# Minibinder variants against a Psychrobacter DUF4878 protein

The target was a DUF4878 domain-containing protein from Psychrobacter, possibly just one domain of it.

Target sequence: MNHLKKLAAIALLTPLFVACSNAPSESTVEGLIEAQYEQANSMMDDAMANAGNDEMAKAMSGMMEGMMPKLEGVENINCDTTEGDNTYMCTADITQTIAGTSRTNKTNFKVYQVNDEWVLGN

Starting design: SSVEDMKRELIRRMRKLADKVDDKKMRKLFKFFYKIAEFLFDNFLNDSEDHAHSHNHHHHSHASIRQQLFLDILEAMLDKMKKMYKFFKRAKNN

A model of the two together, with the target as the first chain:
């Protein structure tokens, strides 16, 4: 919402072109983290299909579903610039549940942009 | 040690637990667990990686979200195997 305009707001809100167009939004960072959890679940499904026959995979599906990580929330997202353009070192408090246990960990990660697409670093 | 060394150690411990089990069904279950862990480990190594993969993955690289997530999954699986092993041993002794 950038059309609210008073001259004090201009002084208060730095021009868009200078800084904010390069920083990832909190919703972008949350989306990247959510995608990691979705990918992990997909990888687990692939692993189960690869590791056993149909009978074992079916018998274990319920137990393995309980071991699938579930993202409960992402809070306190902070991203700072680092060396190079469009690369940020971020922190966030990630809450997850695995096997019925919920934990919140402060996690460090990189976020960078390639051709207008944000990606989560390794 | 590195995150990669930690993952190898977790999988090795899963194998040792499977080798200790006398029960045929329990051993098959434990084998299923560590085969899953091996697949996840191999897929993680092949993931997008710079293929300088054996280089600078040294002991002080910080864990990415993906690496931490994979470690959490491996630890949960090993923990479940340990609990099942203890339950099996207790039932056998009775």
């Amino acid at each position: 919402m950038n059309h609210l305009k008073k001259l004090a707001a201009i002084a208060l809100l730095t021009p868009l072109f200078v800084a904010c167009s390069n920083a990832p939004s909190e919703s972008t960072v949350e989306g990247l983290i959510e995608a990691q959890y979705e990918q992990a679940n997909s990888m687990m499904d692939d692993a189960m299909a690869n590791a056993g026959n149909d009978e074992m995979a079916k018998a274990m599906s319920g137990m393995m579903e309980g071991m699938m990580p579930k993202l409960e929330g992402v809070e306190n997202i902070n991203c700072d610039t680092t060396e190079g353009d469009n690369t940020y070192m971020c922190t966030a408090d990630i809450t997850q549940t695995i096997a019925g246990t919920s934990r919140t960990n402060k996690t460090n990660f990189k976020v960078y942009q390639v051709n207008d697409e944000w990606v989560l670093g390794n | 040690s590195s995150v990669e060394d930690m993952k190898r150690e977790l999988i090795r411990r899963m194998r040792k637990l499977a080798d200790k089990v006398d029960d045929k069904k329990m051993r098959k279950l434990f084998k299923f667990f560590y085969k899953i862990a091996e697949f996840l480990f191999d897929n993680f190594l092949n993931d997008s990686e710079d293929h300088a993969h054996s280089h600078n993955h040294h002991h002080h690289s910080h864990a990415s979200i993906r690496q931490q997530l994979f470690l959490d999954i491996l630890e949960a699986m090993l923990d479940k195997m340990k609990k099942m092993y203890k339950f099996f041993k207790r039932a056998k002794n009775n």

All structures here were computed, and every change in binding is a prediction rather than a measurement.

## K35A + N43K + A76F

In the starting binder, K35 touched target A51, N43 touched target M43, and A76 grazed target M67 and I98. This variant was predicted to bind worse. F76 packed against target M67, I98 and A99, but positions 35 and 43 lost their contacts, which may have outweighed that gain.

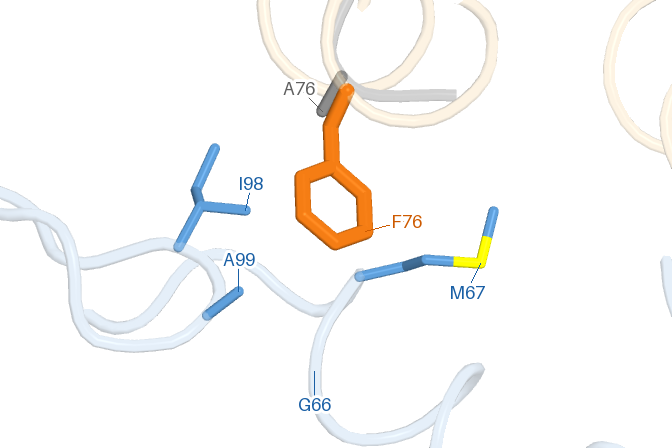
A76F beside target M67, I98 and A99, with the old side chain gray, the new one orange and target residues blue. Dashes in these pictures mark polar contacts in a single prediction; the text goes by what most predictions agree on, which may be fewer bonds.

## I65L + I73E + A76H

These mutations in binder helix 3 replaced I65, nestled among target I33, Q36, I94, T107, F109 and L120, along with I73, against target P69, and the small A76. The modelled interface deteriorated sharply, leaving no reliable pose. Reshaping residue 65 or putting a charge against proline could each have been responsible.

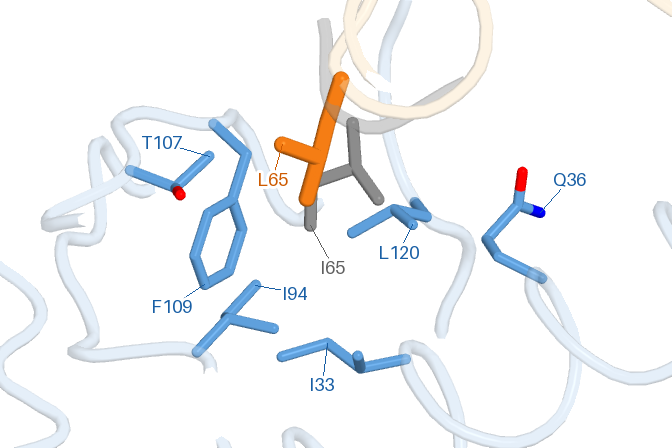
I65L overlaid on the earlier pose, among target I33, I94, F109 and L120.

## F32M + A63G + D72N + A76H

Binder F32 covered target M48, A51, G52, M56 and M60, and D72 hydrogen-bonded to target Q96; A63 and A76 made only glancing contacts. The mutations were expected to reduce affinity. H76 packed on target M67 and I98, but N72 lost the hydrogen bond, and M32 gave up target M48 and G52 while gaining A57. A broad ring probably suited this patch better than a flexible chain.

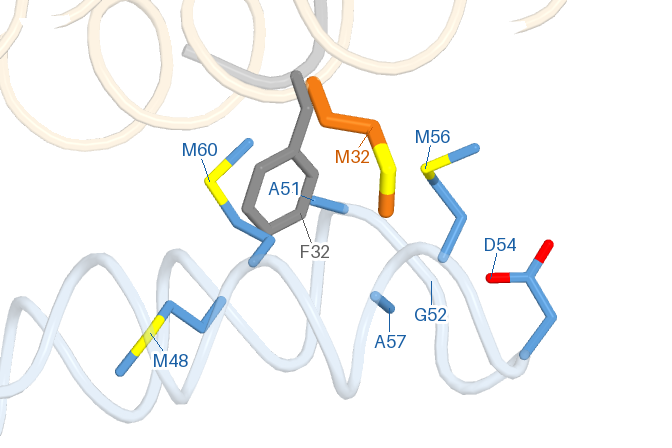
F32M near target M48, A51, M56 and M60.

## K28S + F39Y + Q68M

On binder helix 2, K28 brushed target M56 and F39 lay against target D46, A47 and N50. Q68, on helix 3, had no stable partner. The variant was predicted to bind better and became the current lead. Y39 kept the same neighbours, M68 lightly touched target Y37, Q96 and T107, and S28 made no lasting contact. Tyrosine's hydroxyl may suit that partly polar patch, though no mutation was tested alone.

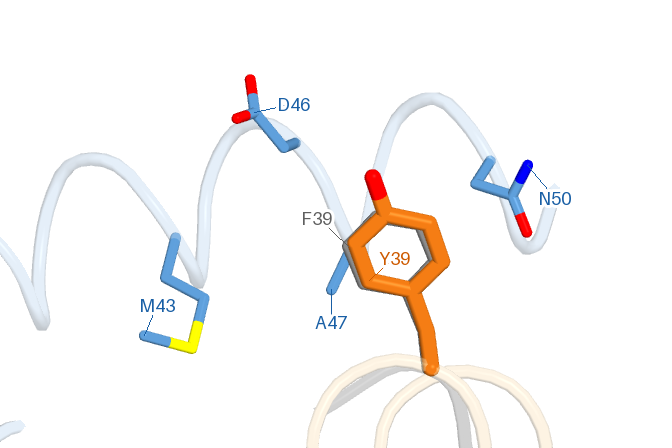
F39Y against target D46, A47 and N50.

## K35R + Y39M + N43L + H58R

In the current lead, K35 met target A51, Y39 covered its partly polar patch, N43 skimmed target M43, and loop residue H58 had no steady partner. Binding was predicted to be weaker. R35 hydrogen-bonded to the backbone of target A51, L43 packed on target M43, and R58 reached target N122. M39, however, lost target D46, so removing the ring may have cost more than these contacts supplied.

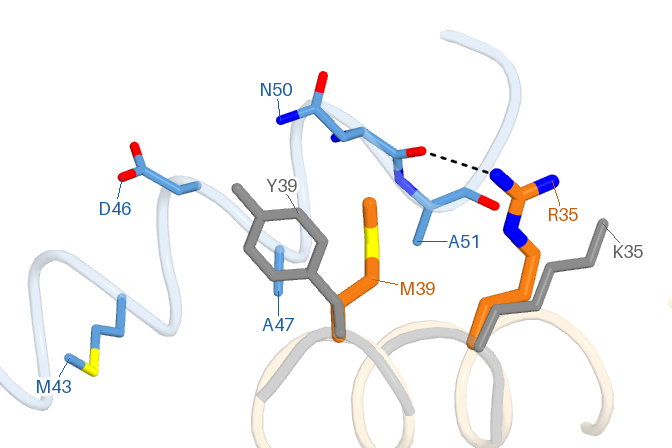
Y39M and K35R near target A47, N50 and A51.

## Y39F + N43A + L69M + K80Q

Besides Y39 and N43, this variant changed binder L69, which touched target Q36, Y37 and P69, and K80, which lay on target M63 and M67. It was predicted to bind more weakly. F39 kept its neighbours, M69 added target A40, and Q80 lost target M67. These modest shifts did not clearly explain the result.

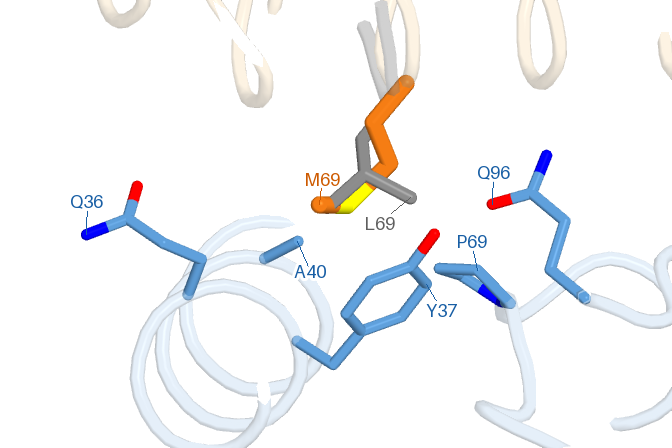
L69M among target Q36, Y37, A40 and P69.

## H62K + L69I + M77F

Binder H62 had no stable contact, L69 sat beside target Y37, and M77 rested on target M64 and M67. Predicted binding was essentially unchanged, and the current lead stayed. K62 grazed the target's C-terminus, I69 lost target Q36, and F77 added target M44. Both helix positions apparently tolerated these alternative hydrophobic shapes.

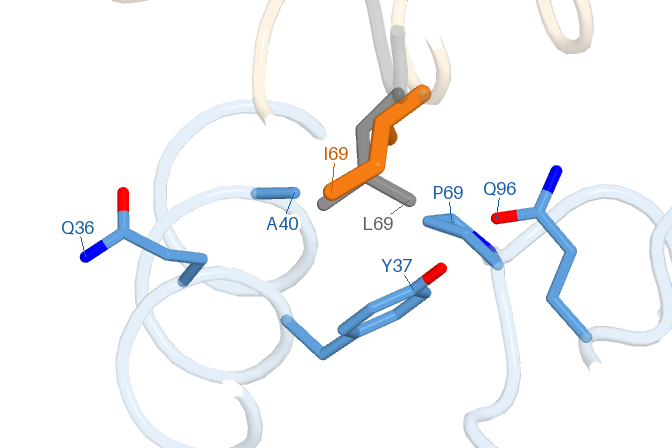
L69I beside target Q36, Y37 and P69.

## I36K + I65R + L69F + K80Q

Binder I36 sat among target M44, A47, M48 and M64, and I65 against target I33, I94, F109 and L120; L69 and K80 held their earlier contacts. The variant was predicted to bind far worse, with no dependable pose. Placing positive charges in two nonpolar sites was the likely cause.

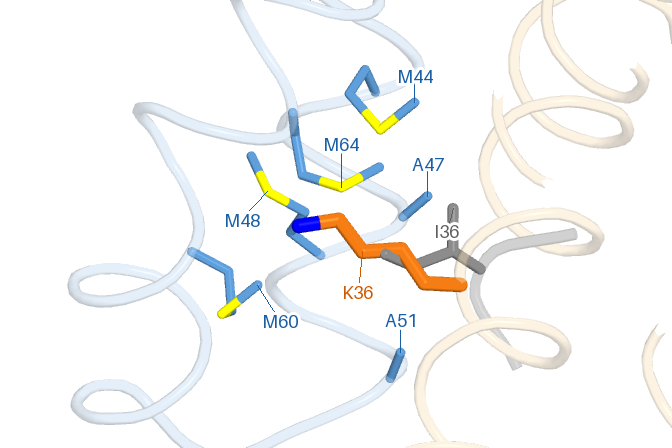
I36K overlaid on the earlier pose, among target M44, A47, M48 and M64.

## L40F + D47P + L69A

Binder L40 touched target M43, M44 and A47, D47 hydrogen-bonded to target N122, and L69 adjoined target Y37. The modelled interface deteriorated severely, and no placement was convincing. Crowding at 40, a helix-disrupting proline at 47 and a cavity at 69 were all plausible causes.

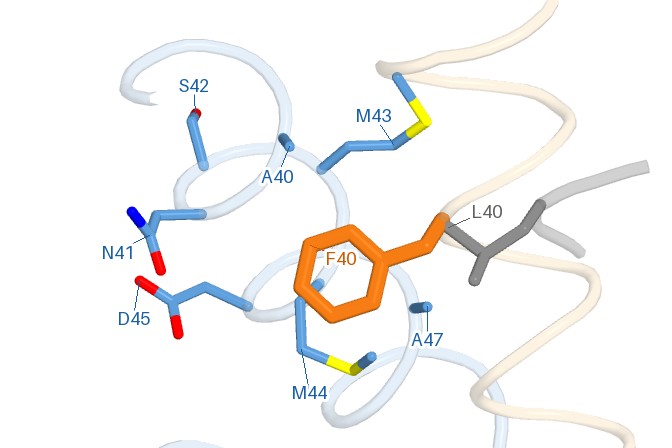
L40F overlaid on the earlier pose, near target M43, M44 and A47.

## R66K + D72V + M77I + K80V

Binder R66 skimmed target Q36, Q39 and N122, D72 bonded to target Q96, and M77 and K80 shared target M67. Affinity was expected to stay about level, so the current lead was retained. K66 packed on target Q36 and N122, while I77 and V80 both kept target M67. V72 lost the hydrogen bond but touched target P69 and I98, suggesting that nonpolar packing could substitute for it.

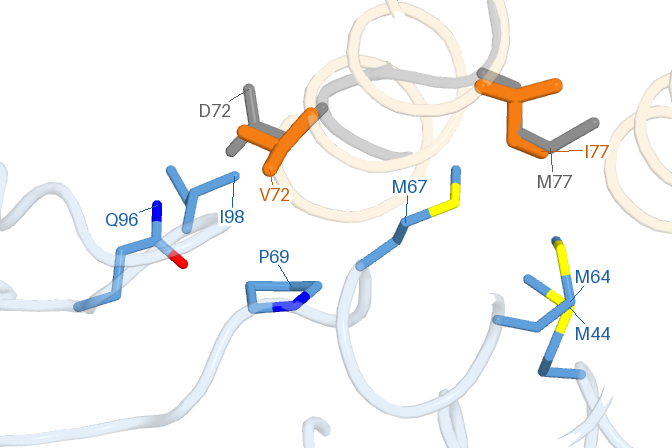
D72V and M77I near target M64, M67, P69 and I98.

## I36K + D47Q + S64I + L69Q

Binder I36 occupied its methionine-lined site, D47 and S64 both contacted target N122, and L69 met target Y37 and P69. Together the mutations were expected to reduce affinity greatly, and no trustworthy pose emerged. Lysine at 36 and glutamine at 69 probably brought polar groups where hydrocarbon had fitted.

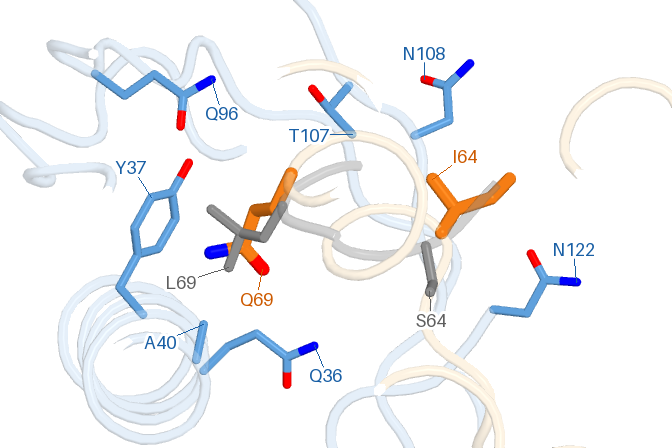
L69Q and S64I near target Q36, Y37 and N122.

## I36W + N43Y + R66T + L69F

Here the well-enclosed binder residues I36 and L69 changed alongside N43 and R66, which only brushed target M43 and Q39, respectively, among their neighbours. The variant was predicted to bind much more weakly and lacked a credible pose. Three new aromatic rings may have overfilled the interface.

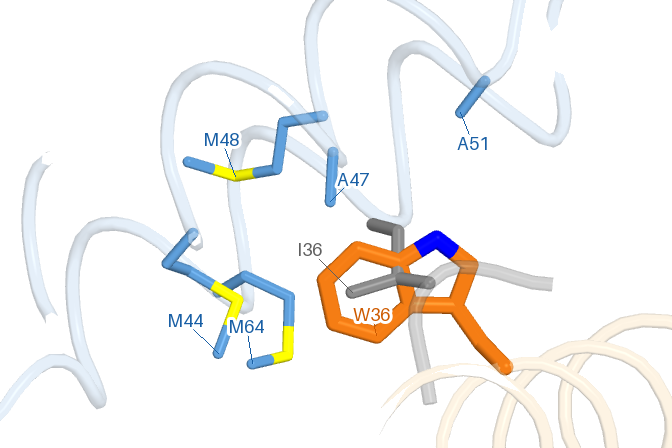
I36W among target M44, A47, M48 and M64.

## Y39D + F44I + S64H + R66Y

Binder Y39 spanned target D46, A47 and N50, F44 touched target M43, and S64 and R66 lay near target N122. The modelled interface deteriorated. H64 made a backbone hydrogen bond to target N122 and Y66 packed on target Q39, A40 and M43, but I44 lost contact and D39 kept only target A47. Aspartate likely covered too little surface and may have been repelled by target D46.

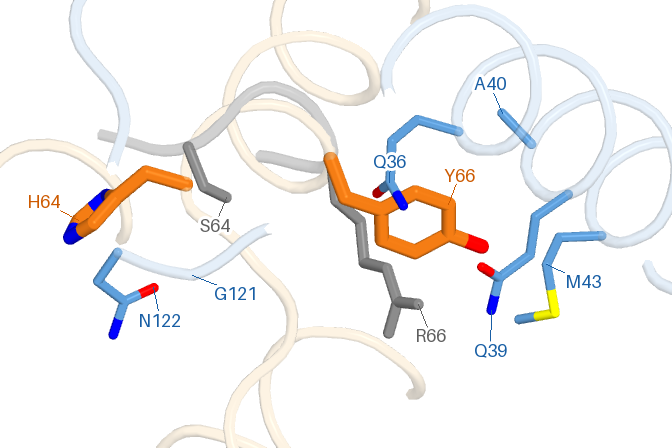
R66Y and S64H near target Q39, A40, M43 and N122.

## F32V + F33I + I73L

Binder F32 and F33 covered the target's methionine-rich surface around M60, while I73 touched target M68 and P69. This combination was predicted to bind worse. V32 retained only target A51 and M60, I33 lost target M64, and L73 shifted to target M44. The smaller replacements for the rings probably left hydrophobic surface uncovered.

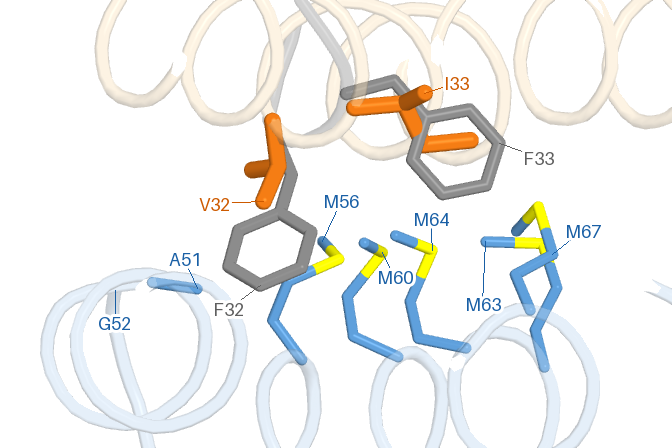
F32V and F33I facing target A51, M60, M63 and M64.

## L29K + F33E + L40F + M68Y

Binder L29 and F33 shared target M60, L40 met target M43, M44 and A47, and M68 grazed target Y37. A large drop in affinity was expected, and the pose became unreliable. Glutamate facing methionines was a likely liability, although L40F had also appeared in an earlier variant that lost its pose.

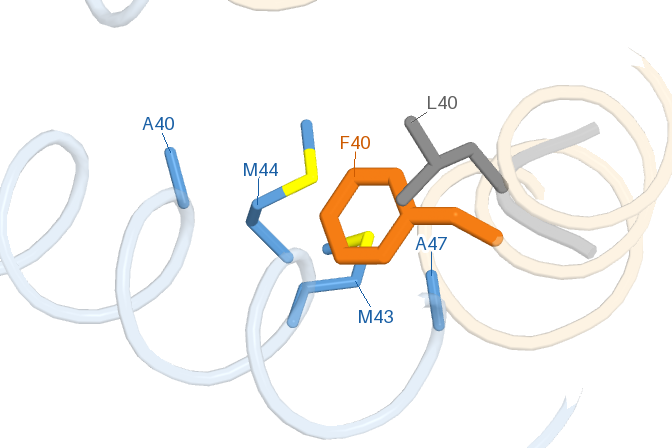
L40F overlaid on the earlier pose, beside target A40, M43, M44 and A47.

## S54K + L69I + M77F

Binder loop residue S54 had no steady partner, L69 touched target Q36, Y37 and P69, and M77 touched target M64 and M67. The variant was predicted to bind about as well as the current lead, which was kept. K54 found no partner, I69 preserved its contacts, and F77 again reached target M44. Binder I36 lost that same methionine, perhaps cancelling the gain.

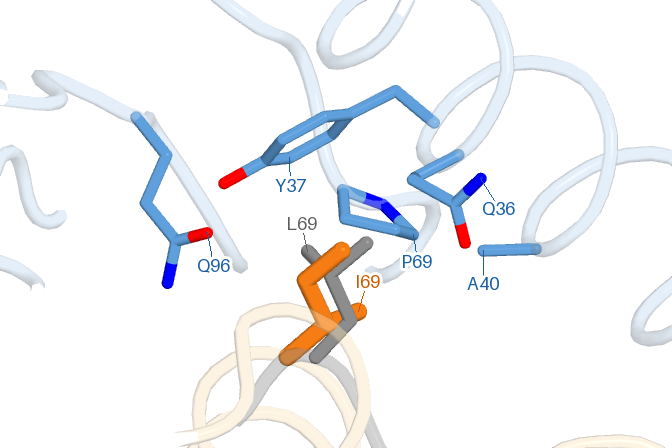
L69I near target Q36, Y37, A40 and P69.

## I36F + A63H + L69F + M77L

Binder I36 and M77 both contacted target M64, A63 brushed target N108, and L69 lay beside target Y37. These mutations were expected to reduce affinity. F36 traded target M64 for M60, F69 spread onto target A40, N41 and M68, L77 made only light contact, and H63 none. Binder F32 lost target M48 and G52, hinting that the added bulk disturbed neighbouring packing.

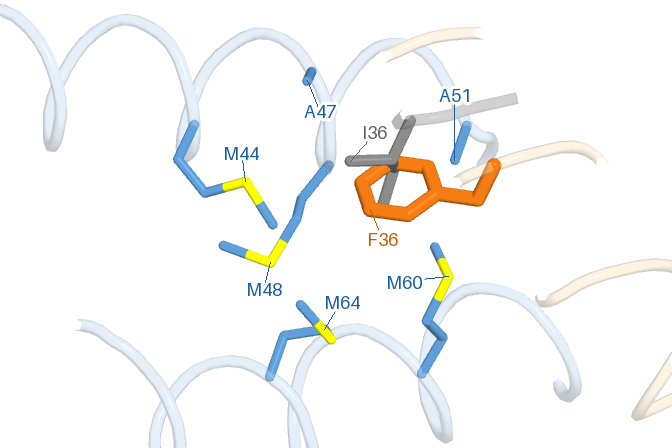
I36F among target M44, M48, M60 and M64.

## L29Q + F44T + H59D + L69I

Binder L29 touched target M60, F44 touched target M43, H59 had no stable partner, and L69 met target Q36, Y37 and P69. The variant was predicted to bind more tightly and became the current lead. Q29 kept target M60, I69 added target A40, and binder F70 packed on target M43; T44 and D59 made no lasting contacts. Packing may have settled more favorably, but L69I had appeared in two neutral variants and could not be credited alone.

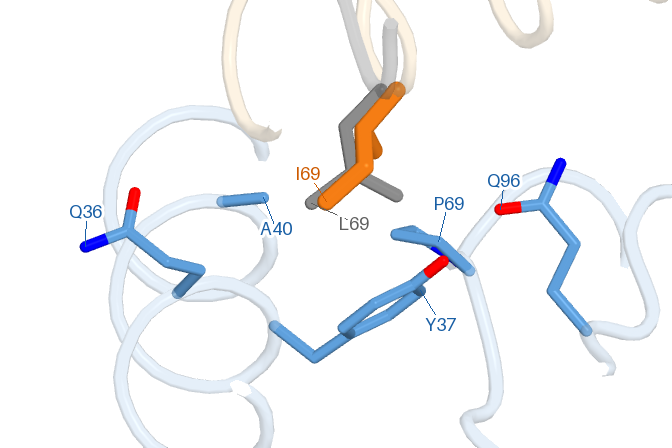
L69I with target Q36, Y37, A40 and P69.

## The final design

That last variant was the best overall, carrying K28S + L29Q + F39Y + F44T + H59D + Q68M + L69I. It was predicted to bind better than the starting design, with a confidently modelled interface.

Final sequence: SSVEDMKRELIRRMRKLADKVDDKKMRSQFKFFYKIAEYLFDNTLNDSEDHAHSHNHHDHSHASIRQMIFLDILEAMLDKMKKMYKFFKRAKNN

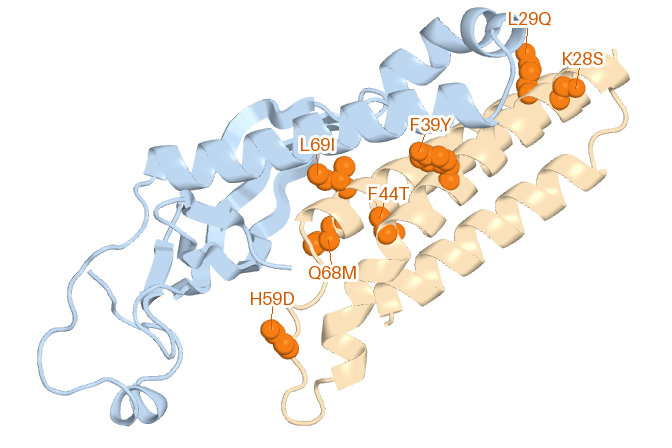
The final complex, with the target pale blue, the binder pale orange and the mutated side chains as orange spheres.

## What this target wants

The predictions favored two binder helices covering a largely hydrophobic, methionine-rich surface. On helix 2, that meant aromatic F32 and F33 around target M60, medium-sized aliphatic I36 and L40 near target A47, and a ring at 39, tyrosine in the best design, beside target D46 and N50.

On helix 3, they favored I65 against target F109 and L120, isoleucine or leucine at 69 beside target Y37, I73 against target P69, and a hydrophobic residue at 77 on target M67. Binder R66 hydrogen-bonded to target Q36 and Q39, and D72 paired with target Q96 and R103, but these polar contacts appeared replaceable.

Because mutations always came in groups, the cautions are inferences. The predictions argued against charges at binder positions 33, 36, 39, 65 and 73, against smaller side chains at 32, and against aromatic bulk at 36, 40 and 69. Extra contacts at the edges did not reliably improve predicted binding when the central packing was disturbed.